The starting design is an antibody Fv modelled against FlbD, a flagellar protein from Bacillaceae. Both antibody chains rest on a target helix, while the heavy chain's third binding loop, CDR-H3, also reaches the N-terminal strand.

Target: MMELTKLNGRPFVLNTTLIEQVEAAPDTTITLLNGNKIVVRESISEVMDLAERFYRRTWIPASRKGENA

Starting design: VH: QVQLVQSGAEVKKPGASVKVSCKGSGYTFTIYFMHWVRQAPGQRLEWIGEILPRLGYPRYNQKFKGRVTLTVDISASTAYMELSSLRSEDTAVYYCARENLRSHTMEIWGQGTLVTVSS VL: DVVMTQSPLSLPVTPGEPASISCRSSQSLLRSSGINYLNWYLQKPGQSPQLLIYGASNRASGVPDRFSGSGSGTDFTLKISRVEAEDVGVYYCMQDRSLPATFGQGTKVEIK

Co-folded model of the target and the binder:
Amino acid sequence: MMELTKLNGRPFVLNTTLIEQVEAAPDTTITLLNGNKIVVRESISEVMDLAERFYRRTWIPASRKGENA
Amino acid sequence: QVQLVQSGAEVKKPGASVKVSCKGSGYTFTIYFMHWVRQAPGQRLEWIGEILPRLGYPRYNQKFKGRVTLTVDISASTAYMELSSLRSEDTAVYYCARENLRSHTMEIWGQGTLVTVSS
Amino acid sequence: DVVMTQSPLSLPVTPGEPASISCRSSQSLLRSSGINYLNWYLQKPGQSPQLLIYGASNRASGVPDRFSGSGSGTDFTLKISRVEAEDVGVYYCMQDRSLPATFGQGTKVEIK
Repeated sequence: MMELTKLNGRPFVLNTTLIEQVEAAPDTTITLLNGNKIVVRESISEVMDLAERFYRRTWIPASRKGENA
Repeated sequence: QVQLVQSGAEVKKPGASVKVSCKGSGYTFTIYFMHWVRQAPGQRLEWIGEILPRLGYPRYNQKFKGRVTLTVDISASTAYMELSSLRSEDTAVYYCARENLRSHTMEIWGQGTLVTVSS
Repeated sequence: DVVMTQSPLSLPVTPGEPASISCRSSQSLLRSSGINYLNWYLQKPGQSPQLLIYGASNRASGVPDRFSGSGSGTDFTLKISRVEAEDVGVYYCMQDRSLPATFGQGTKVEIK
């Protein structure tokens, strides 16, 4: 999940796993897996950073690294 | 509106365990990472670990290896931190902190729970 | 672990004057995205920490514009353009690029 800002300044939460494509045209436009498009104030770099940060922390390898607890 | 409310102060003897609770309200508990951070008297903040309630898969600071366990109870919107084999050096204020979704940084903090370990 | 080093550790200030706090990391906090994983927190006396700055330079919600962050890579600065009495407390820089997340020693800002 990530919080982003619509062009009118209203915040919303997007399910990170639904992102198909992010492009500047000229505002950052997110294309979802269902084909819907959302235009946001955040830059491509900001959206991609949020997505990467989410995926790195939620990916669980089959053998789990290190013993926790 | 958004709140994290922690359990009350605890006094423990060396070798005991403590379990601190952190109840979240005013938000969707399952989708925000919960962190635990401690602060010994006069010392810097120290990160303990994090857990995403939807996945229940914690990550720990290796400094606490084998002594800390992070868990959640989704039905109660509550996160727990358990620290075992307590030492006097574990005397600290323990905080839970929820990260935001805007930058994935710790933004909402509980009031803190003082844990005192003394013989 | 990434070591975070702040200076000064104690900063007595006169109200209305500027303040500047330095933070240095033992490793670069810059990601290939161009984002620096450096945050600033203020802990007022008897309170929980509060987020001031994230991503080196972005003010958190409700944080006055007299607070500004700058820097990149390993060297970062927090500036308060005009210190107010409510700004007293301990300021921490914090990195969350690498596990474990780590904090600086803190800079105690107080009115002289």

All structures and binding changes here are computational predictions, not experimental observations. Binder residues carry H: or L: for the heavy or light chain, target residues have no prefix, and numbering is sequential along each chain.

H:Glu50 and H:Glu99 form salt bridges with Arg57, L:Asp96 pairs with Arg53, and L:Ser33 and L:Tyr37 hydrogen-bond to Asp49. On the strand, H:Leu101 and H:Arg102 hold Glu3. Each design is built on and compared with the best so far, called the reference.

Q: What does H:R59K/H:H104F do? H:Arg59 bonds to the Arg56 backbone and rests on Arg57, while H:His104 lies against Leu50 and Arg53.

A: It is predicted to bind better and becomes the reference. Lysine only grazes the target, but phenylalanine adds contact with Phe54. A more hydrophobic ring probably suits this patch, though neither mutation is tested alone.

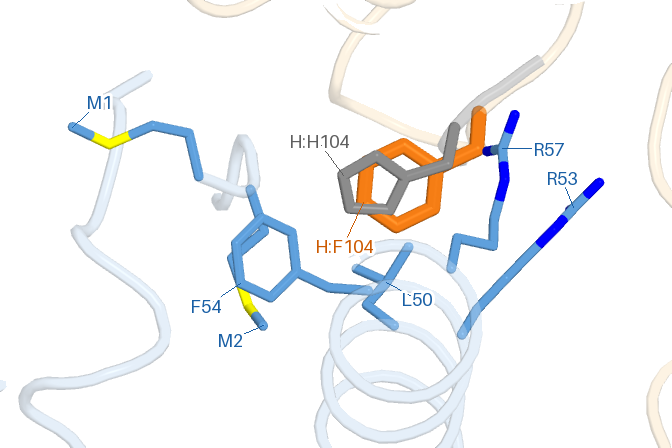
H:H104F beside Leu50, Arg53 and Phe54, with the old side chain gray, the new one orange and target residues blue. In every panel, a dashed line is a polar contact in that particular model; the discussion ignores those that don't recur across predictions.

Q: How about H:L52T/H:K59W/H:F104I? H:Leu52 skims Thr58, H:Lys59 skims Arg56 and Arg57, and H:Phe104 covers Leu50, Arg53 and Phe54.

A: This design scores far below the reference. Losing the ring may matter, but there is no reliable pose to explain the drop.

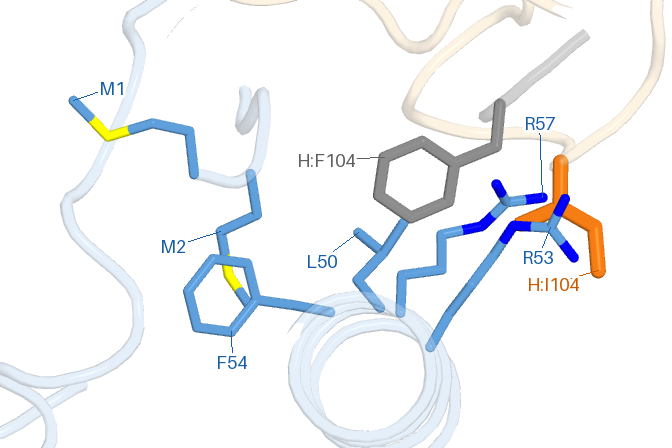
H:F104I near Leu50, Arg53 and Phe54.

Q: What about H:F104Y/L:N58K/L:R97F? Of the old residues, only H:Phe104 steadily touches the target.

A: Predicted binding improves, and all three mutations carry forward. Tyrosine keeps the ring's packing and adds a hydrogen bond to the Met1 backbone, while L:Lys58 forms a salt bridge with Glu46. Either could explain the gain, which comes despite a lost bond between H:Arg102 and Thr5. L:Phe97 makes no lasting contact.

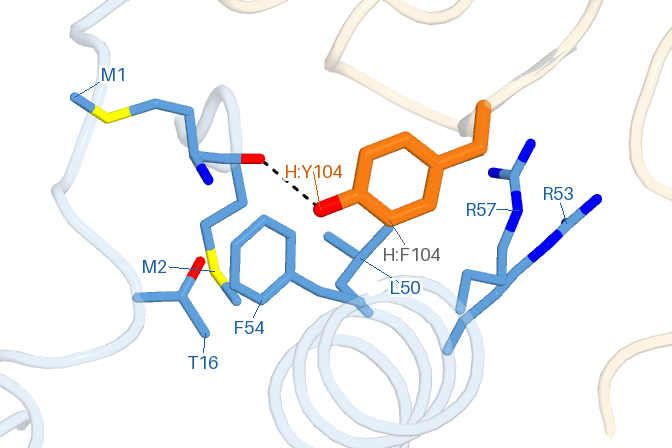
H:F104Y near Met1, Leu50, Arg53 and Phe54.

Q: How does H:L55E/H:K59R/L:L99E fare? H:Leu55 rests on Thr58, H:Lys59 grazes the helix, and L:Leu99 has no steady partner.

A: It scores level with the reference, which stays. Glutamate still touches Thr58 and arginine leans on Arg57, while H:Phe33 loses Thr58. None of the new side chains forms a salt bridge, perhaps why little changes.

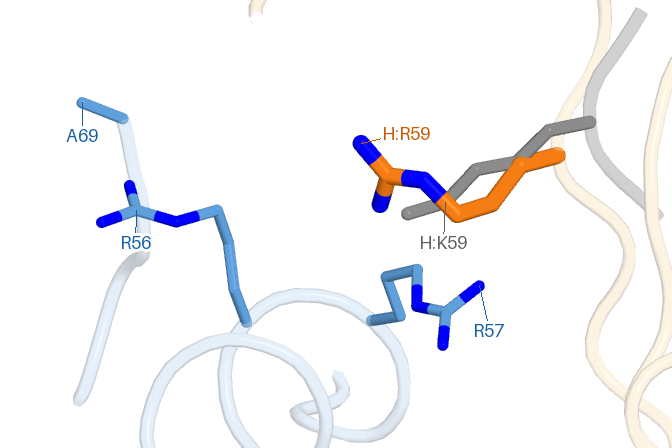
H:K59R near Arg56, Arg57 and Ala69.

Q: What happens with H:Y104F/L:A101Y? H:Tyr104 bonds to the backbones of Met1 and Arg53, and L:Ala101 has no regular contact.

A: It is predicted to bind far worse. Phenylalanine keeps the packing but loses both bonds, and L:Tyr101 merely brushes Arg57. The missing hydroxyl is a plausible cause, as is the added bulk.

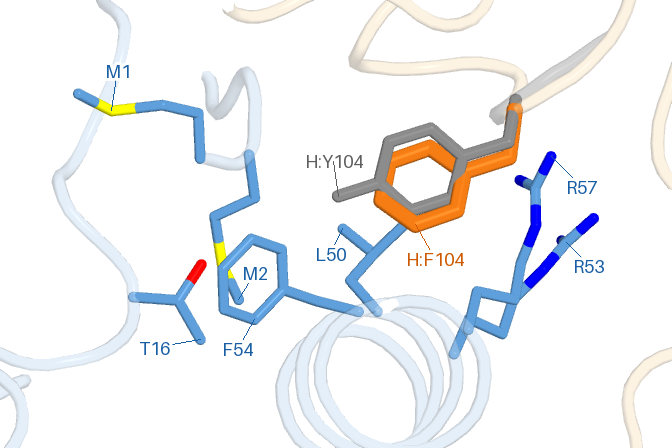
H:Y104F near Met1, Arg53 and Phe54.

Q: And H:R54E/H:E99D/H:Y104Q? H:Arg54 has no steady partner, H:Glu99 pairs with Arg57, and H:Tyr104 links Met1 to the helix.

A: The design scores below the reference. Aspartate preserves the salt bridge, but glutamine loses Phe54 and both backbone bonds, suggesting that a flexible amide replaces the ring poorly.

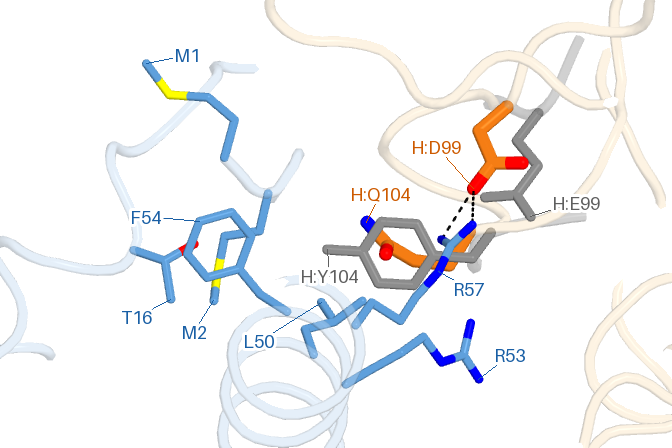
H:Y104Q and H:E99D near Met1, Phe54 and Arg57.

Q: What comes of H:L55T/L:D96Y/L:L99W? H:Leu55 touches Thr58, L:Asp96 pairs with Arg53, and L:Leu99 is unengaged.

A: Predicted binding is far worse, with no dependable pose. Removing the negative charge beside Arg53 could be costly, as could fitting in two large rings.

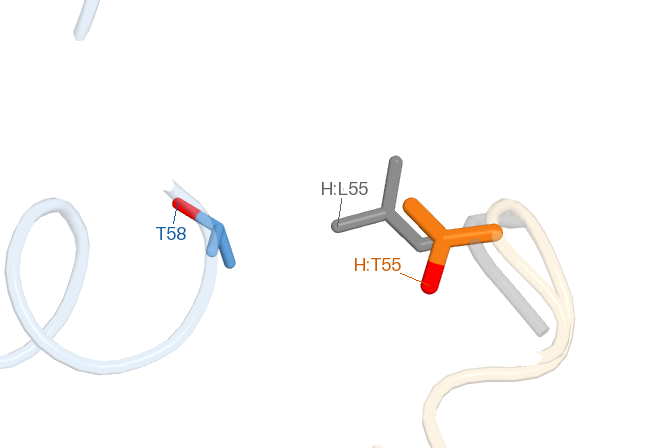
H:L55T beside Thr58, with the variant laid onto the reference pose.

Q: How does H:P58A/H:E99D/H:Y104G compare? H:Pro58 has no stable contact, H:Glu99 holds Arg57, and H:Tyr104 covers the Leu50 patch.

A: It lands far below the reference. Aspartate again keeps the bridge, and alanine brushes Asn68. Glycine retains only the backbone bond to Arg53, so the vacated patch is the likeliest cause.

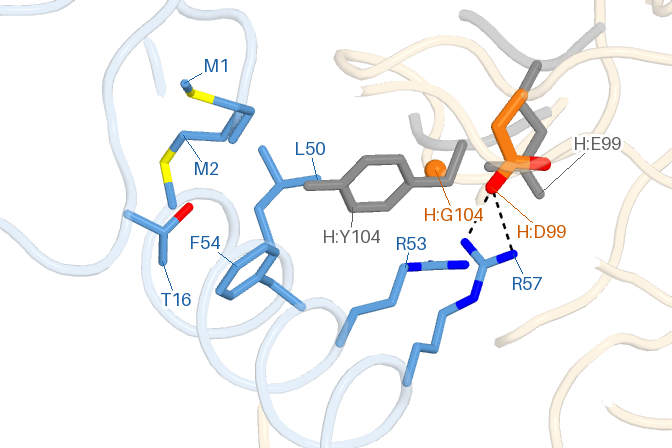
H:Y104G and H:E99D near Leu50, Arg53 and Arg57.

Q: What does H:K59S/L:R31G change? H:Lys59 grazes Arg56 and Arg57, and L:Arg31 sits near the like-charged Arg56.

A: This design is predicted to bind worse. Neither new residue holds the target, the pose shifts, and H:Tyr104 loses its backbone bond to Arg53. Any relief from repulsion seems outweighed, possibly because glycine loosens the loop.

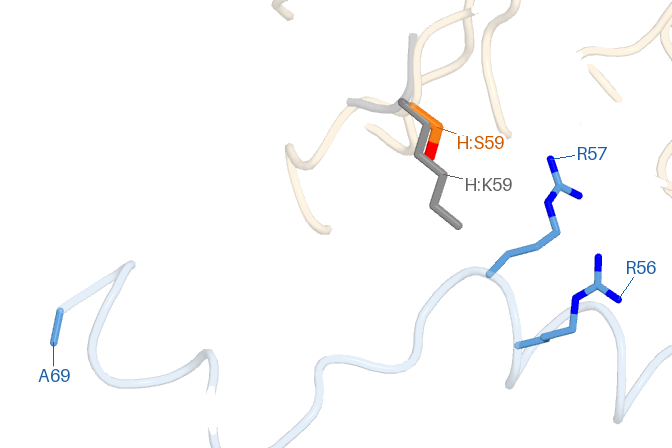
H:K59S near Arg56 and Arg57.

Q: What about H:F33Y/L:S33T? H:Phe33 lies against Arg57 and Thr58, and L:Ser33 hydrogen-bonds to Asp49.

A: These small additions score far below the reference. In a shifted pose, tyrosine loses Thr58, and threonine trades the Asp49 bond for contact with Glu52. One or both sites may have little room to spare.

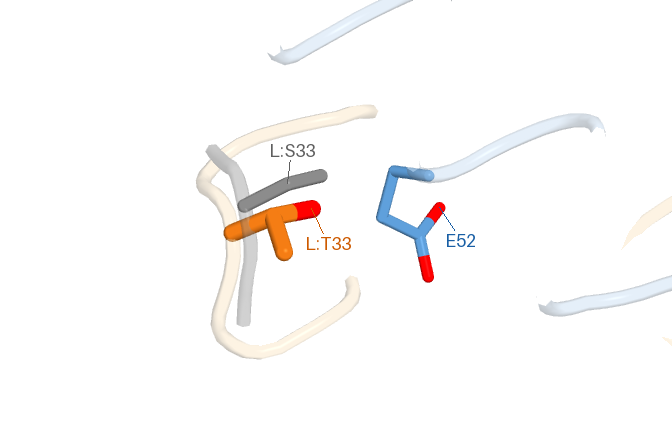
L:S33T beside Glu52, with the old binder laid onto the new pose.

Q: How does H:Y57P/H:Y104R do? H:Tyr57 touches Ile60, and H:Tyr104 spans Met1, Leu50, Arg53 and Phe54.

A: Binding is predicted to be worse. Proline still meets Ile60. Arginine keeps both backbone bonds but loses Phe54 and brings positive charge near Arg57, hinting that hydrogen bonds alone are not enough here.

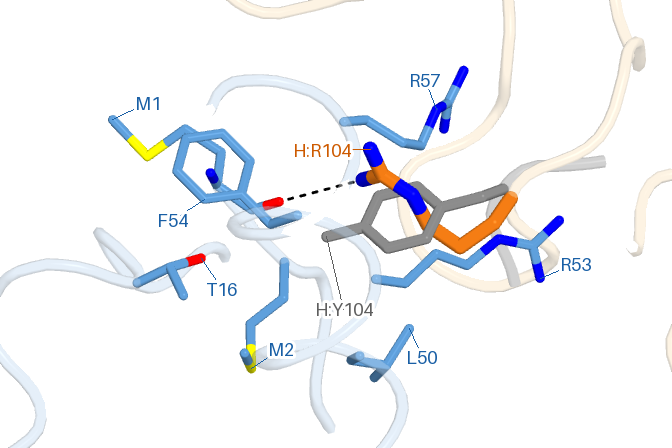
H:Y104R near Met1, Phe54 and Arg57.

Q: And H:Y104Q/L:R31N/L:L99E? H:Tyr104 bridges strand and helix, L:Arg31 neighbours Arg56, and L:Leu99 lacks a partner.

A: It scores far below the reference and yields no trustworthy pose. That fits the earlier glutamine result, but contacts cannot explain the larger drop.

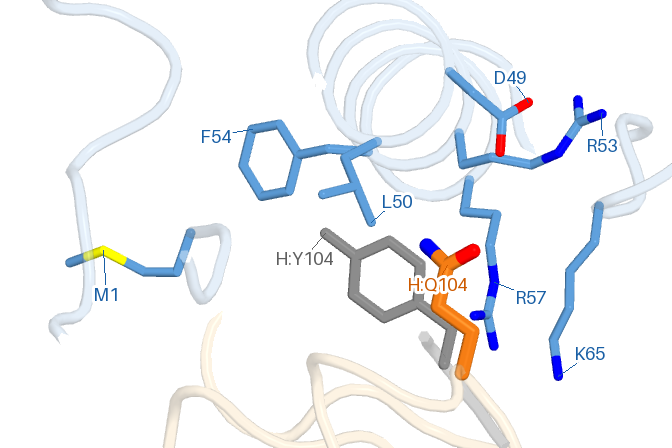
H:Y104Q near Met1, Leu50 and Phe54.

Q: What follows from H:K59R/H:Y104R/L:Y37R? H:Lys59 skims the helix, H:Tyr104 covers the Leu50 patch, and L:Tyr37 bonds to Asp49 while leaning on Arg53.

A: It is predicted to bind far worse, despite new salt bridges from H:Arg59 to Glu67 and L:Arg37 to Asp49. H:Arg104 sits near Arg57 and L:Arg37 near Arg53, so repulsion and lost aromatic packing probably dominate.

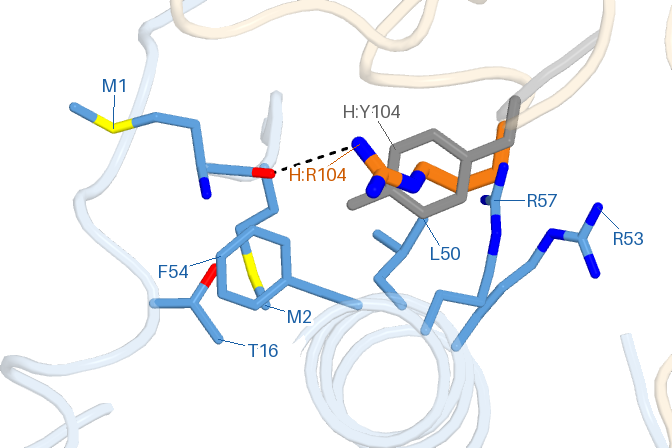
H:Y104R near Arg53, Phe54 and Arg57.

Q: How about H:Y104Q/L:S33L? The old side chains hydrogen-bond to Met1 and Asp49, respectively.

A: The pair falls far below the reference, and its pose is uncertain. Leucine's side chain cannot hydrogen-bond to Asp49, which may compound the loss of tyrosine.

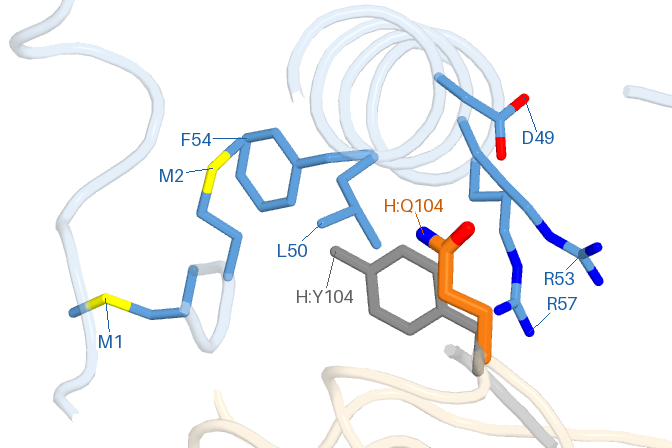
H:Y104Q near Met1, Asp49 and Phe54.

Q: What of H:Y104V/L:S33Q/L:L99F? It replaces those same partners of Met1 and Asp49, plus the unengaged L:Leu99.

A: Predicted binding is far worse, again without a settled pose. Valine is presumably too short to span strand and helix, and glutamine may be too long for serine's place.

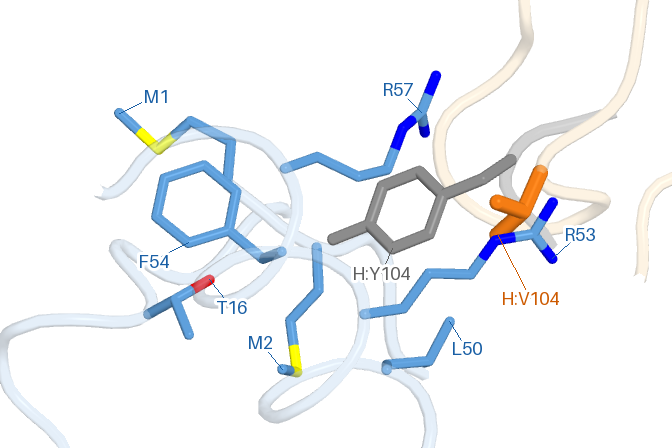
H:Y104V near Met1, Leu50 and Phe54, with the variant laid onto the reference pose.

Q: How does H:L52F/H:Y104F/L:Y37I fare? H:Leu52 grazes Thr58, H:Tyr104 bonds to Met1, and L:Tyr37 holds Asp49 and Arg53.

A: It scores below the reference. H:Phe52 settles against Thr58, and L:Arg31 gains bridges to Asp49 and Glu52. However, the hydrogen bonds of both tyrosines disappear, along with the bridge from L:Asp96 to Arg53, and those losses likely weigh more.

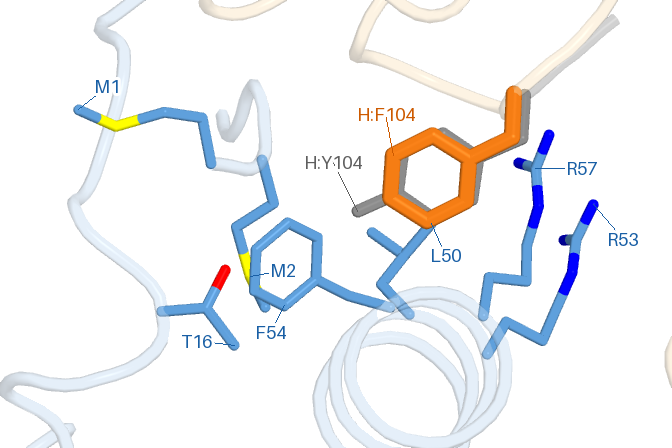
H:Y104F near Met1, Leu50 and Arg53.

Q: What does H:L52Q/H:K59R/L:A101Y do? H:Leu52 and H:Lys59 only skim the helix, and L:Ala101 has no steady contact.

A: It is predicted to bind better and becomes the reference. The pose shifts and the target's C-terminal tail is engaged: H:Arg59 pairs with Glu67 and bonds to the Asn68 backbone, while L:Tyr101 bonds to Arg53 and rests on Ala69. H:Gln52 has no lasting contact. The new interactions probably outweigh the like charges of H:Arg59 and Arg57 and the loss of H:Tyr104's backbone bond to Arg53. Both H:K59R and L:A101Y also appear in designs that bring no gain, so their value seems to depend on context.

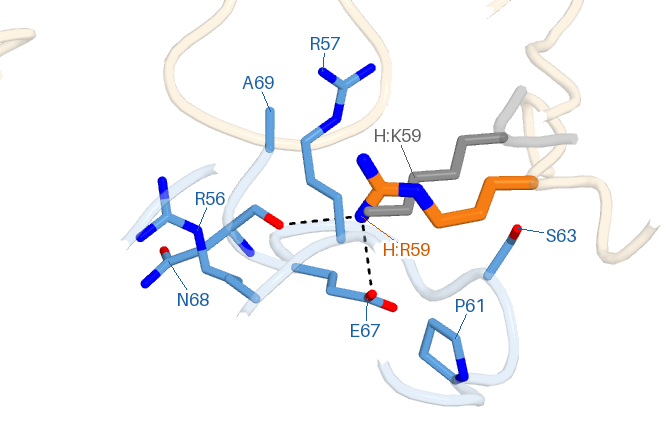
H:K59R near Arg57, Glu67 and Asn68.

This last design is the best overall and is predicted to bind far better than the start. It carries H:L52Q/H:H104Y/L:N58K/L:R97F/L:A101Y, with H:Arg59 back as it began.

Final design: VH: QVQLVQSGAEVKKPGASVKVSCKGSGYTFTIYFMHWVRQAPGQRLEWIGEIQPRLGYPRYNQKFKGRVTLTVDISASTAYMELSSLRSEDTAVYYCARENLRSYTMEIWGQGTLVTVSS VL: DVVMTQSPLSLPVTPGEPASISCRSSQSLLRSSGINYLNWYLQKPGQSPQLLIYGASKRASGVPDRFSGSGSGTDFTLKISRVEAEDVGVYYCMQDFSLPYTFGQGTKVEIK

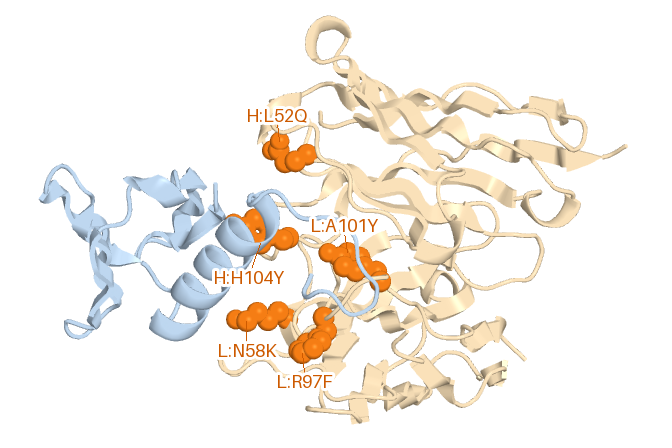
The final complex, with the target pale blue, the binder pale orange and side chains that differ from the start as orange spheres.

What the predictions favor most consistently is tyrosine at H:104, with its ring against Leu50 and Arg53 and its hydroxyl able to reach Met1. Every design that replaces it scores lower, although always alongside other mutations. Around it, the favored designs match the helix's charges: H:Glu50 and H:Glu99 for Arg57, L:Asp96 for Arg53, and L:Lys58 for Glu46. They keep H:Phe33 against Arg57 and offer Asp49 the hydroxyls of L:Ser33 and L:Tyr37.

Hydrophobic H:Leu101 and positive H:Arg102 hold the N-terminal strand, though neither is varied here. In the best model, H:Arg59, L:Tyr101 and the CDR-L3 backbone secure the tail. The predictions argue against small or flexible residues at H:104, anything larger than serine at L:33, and arginine at H:104 or L:37, where it faces the target's own arginines.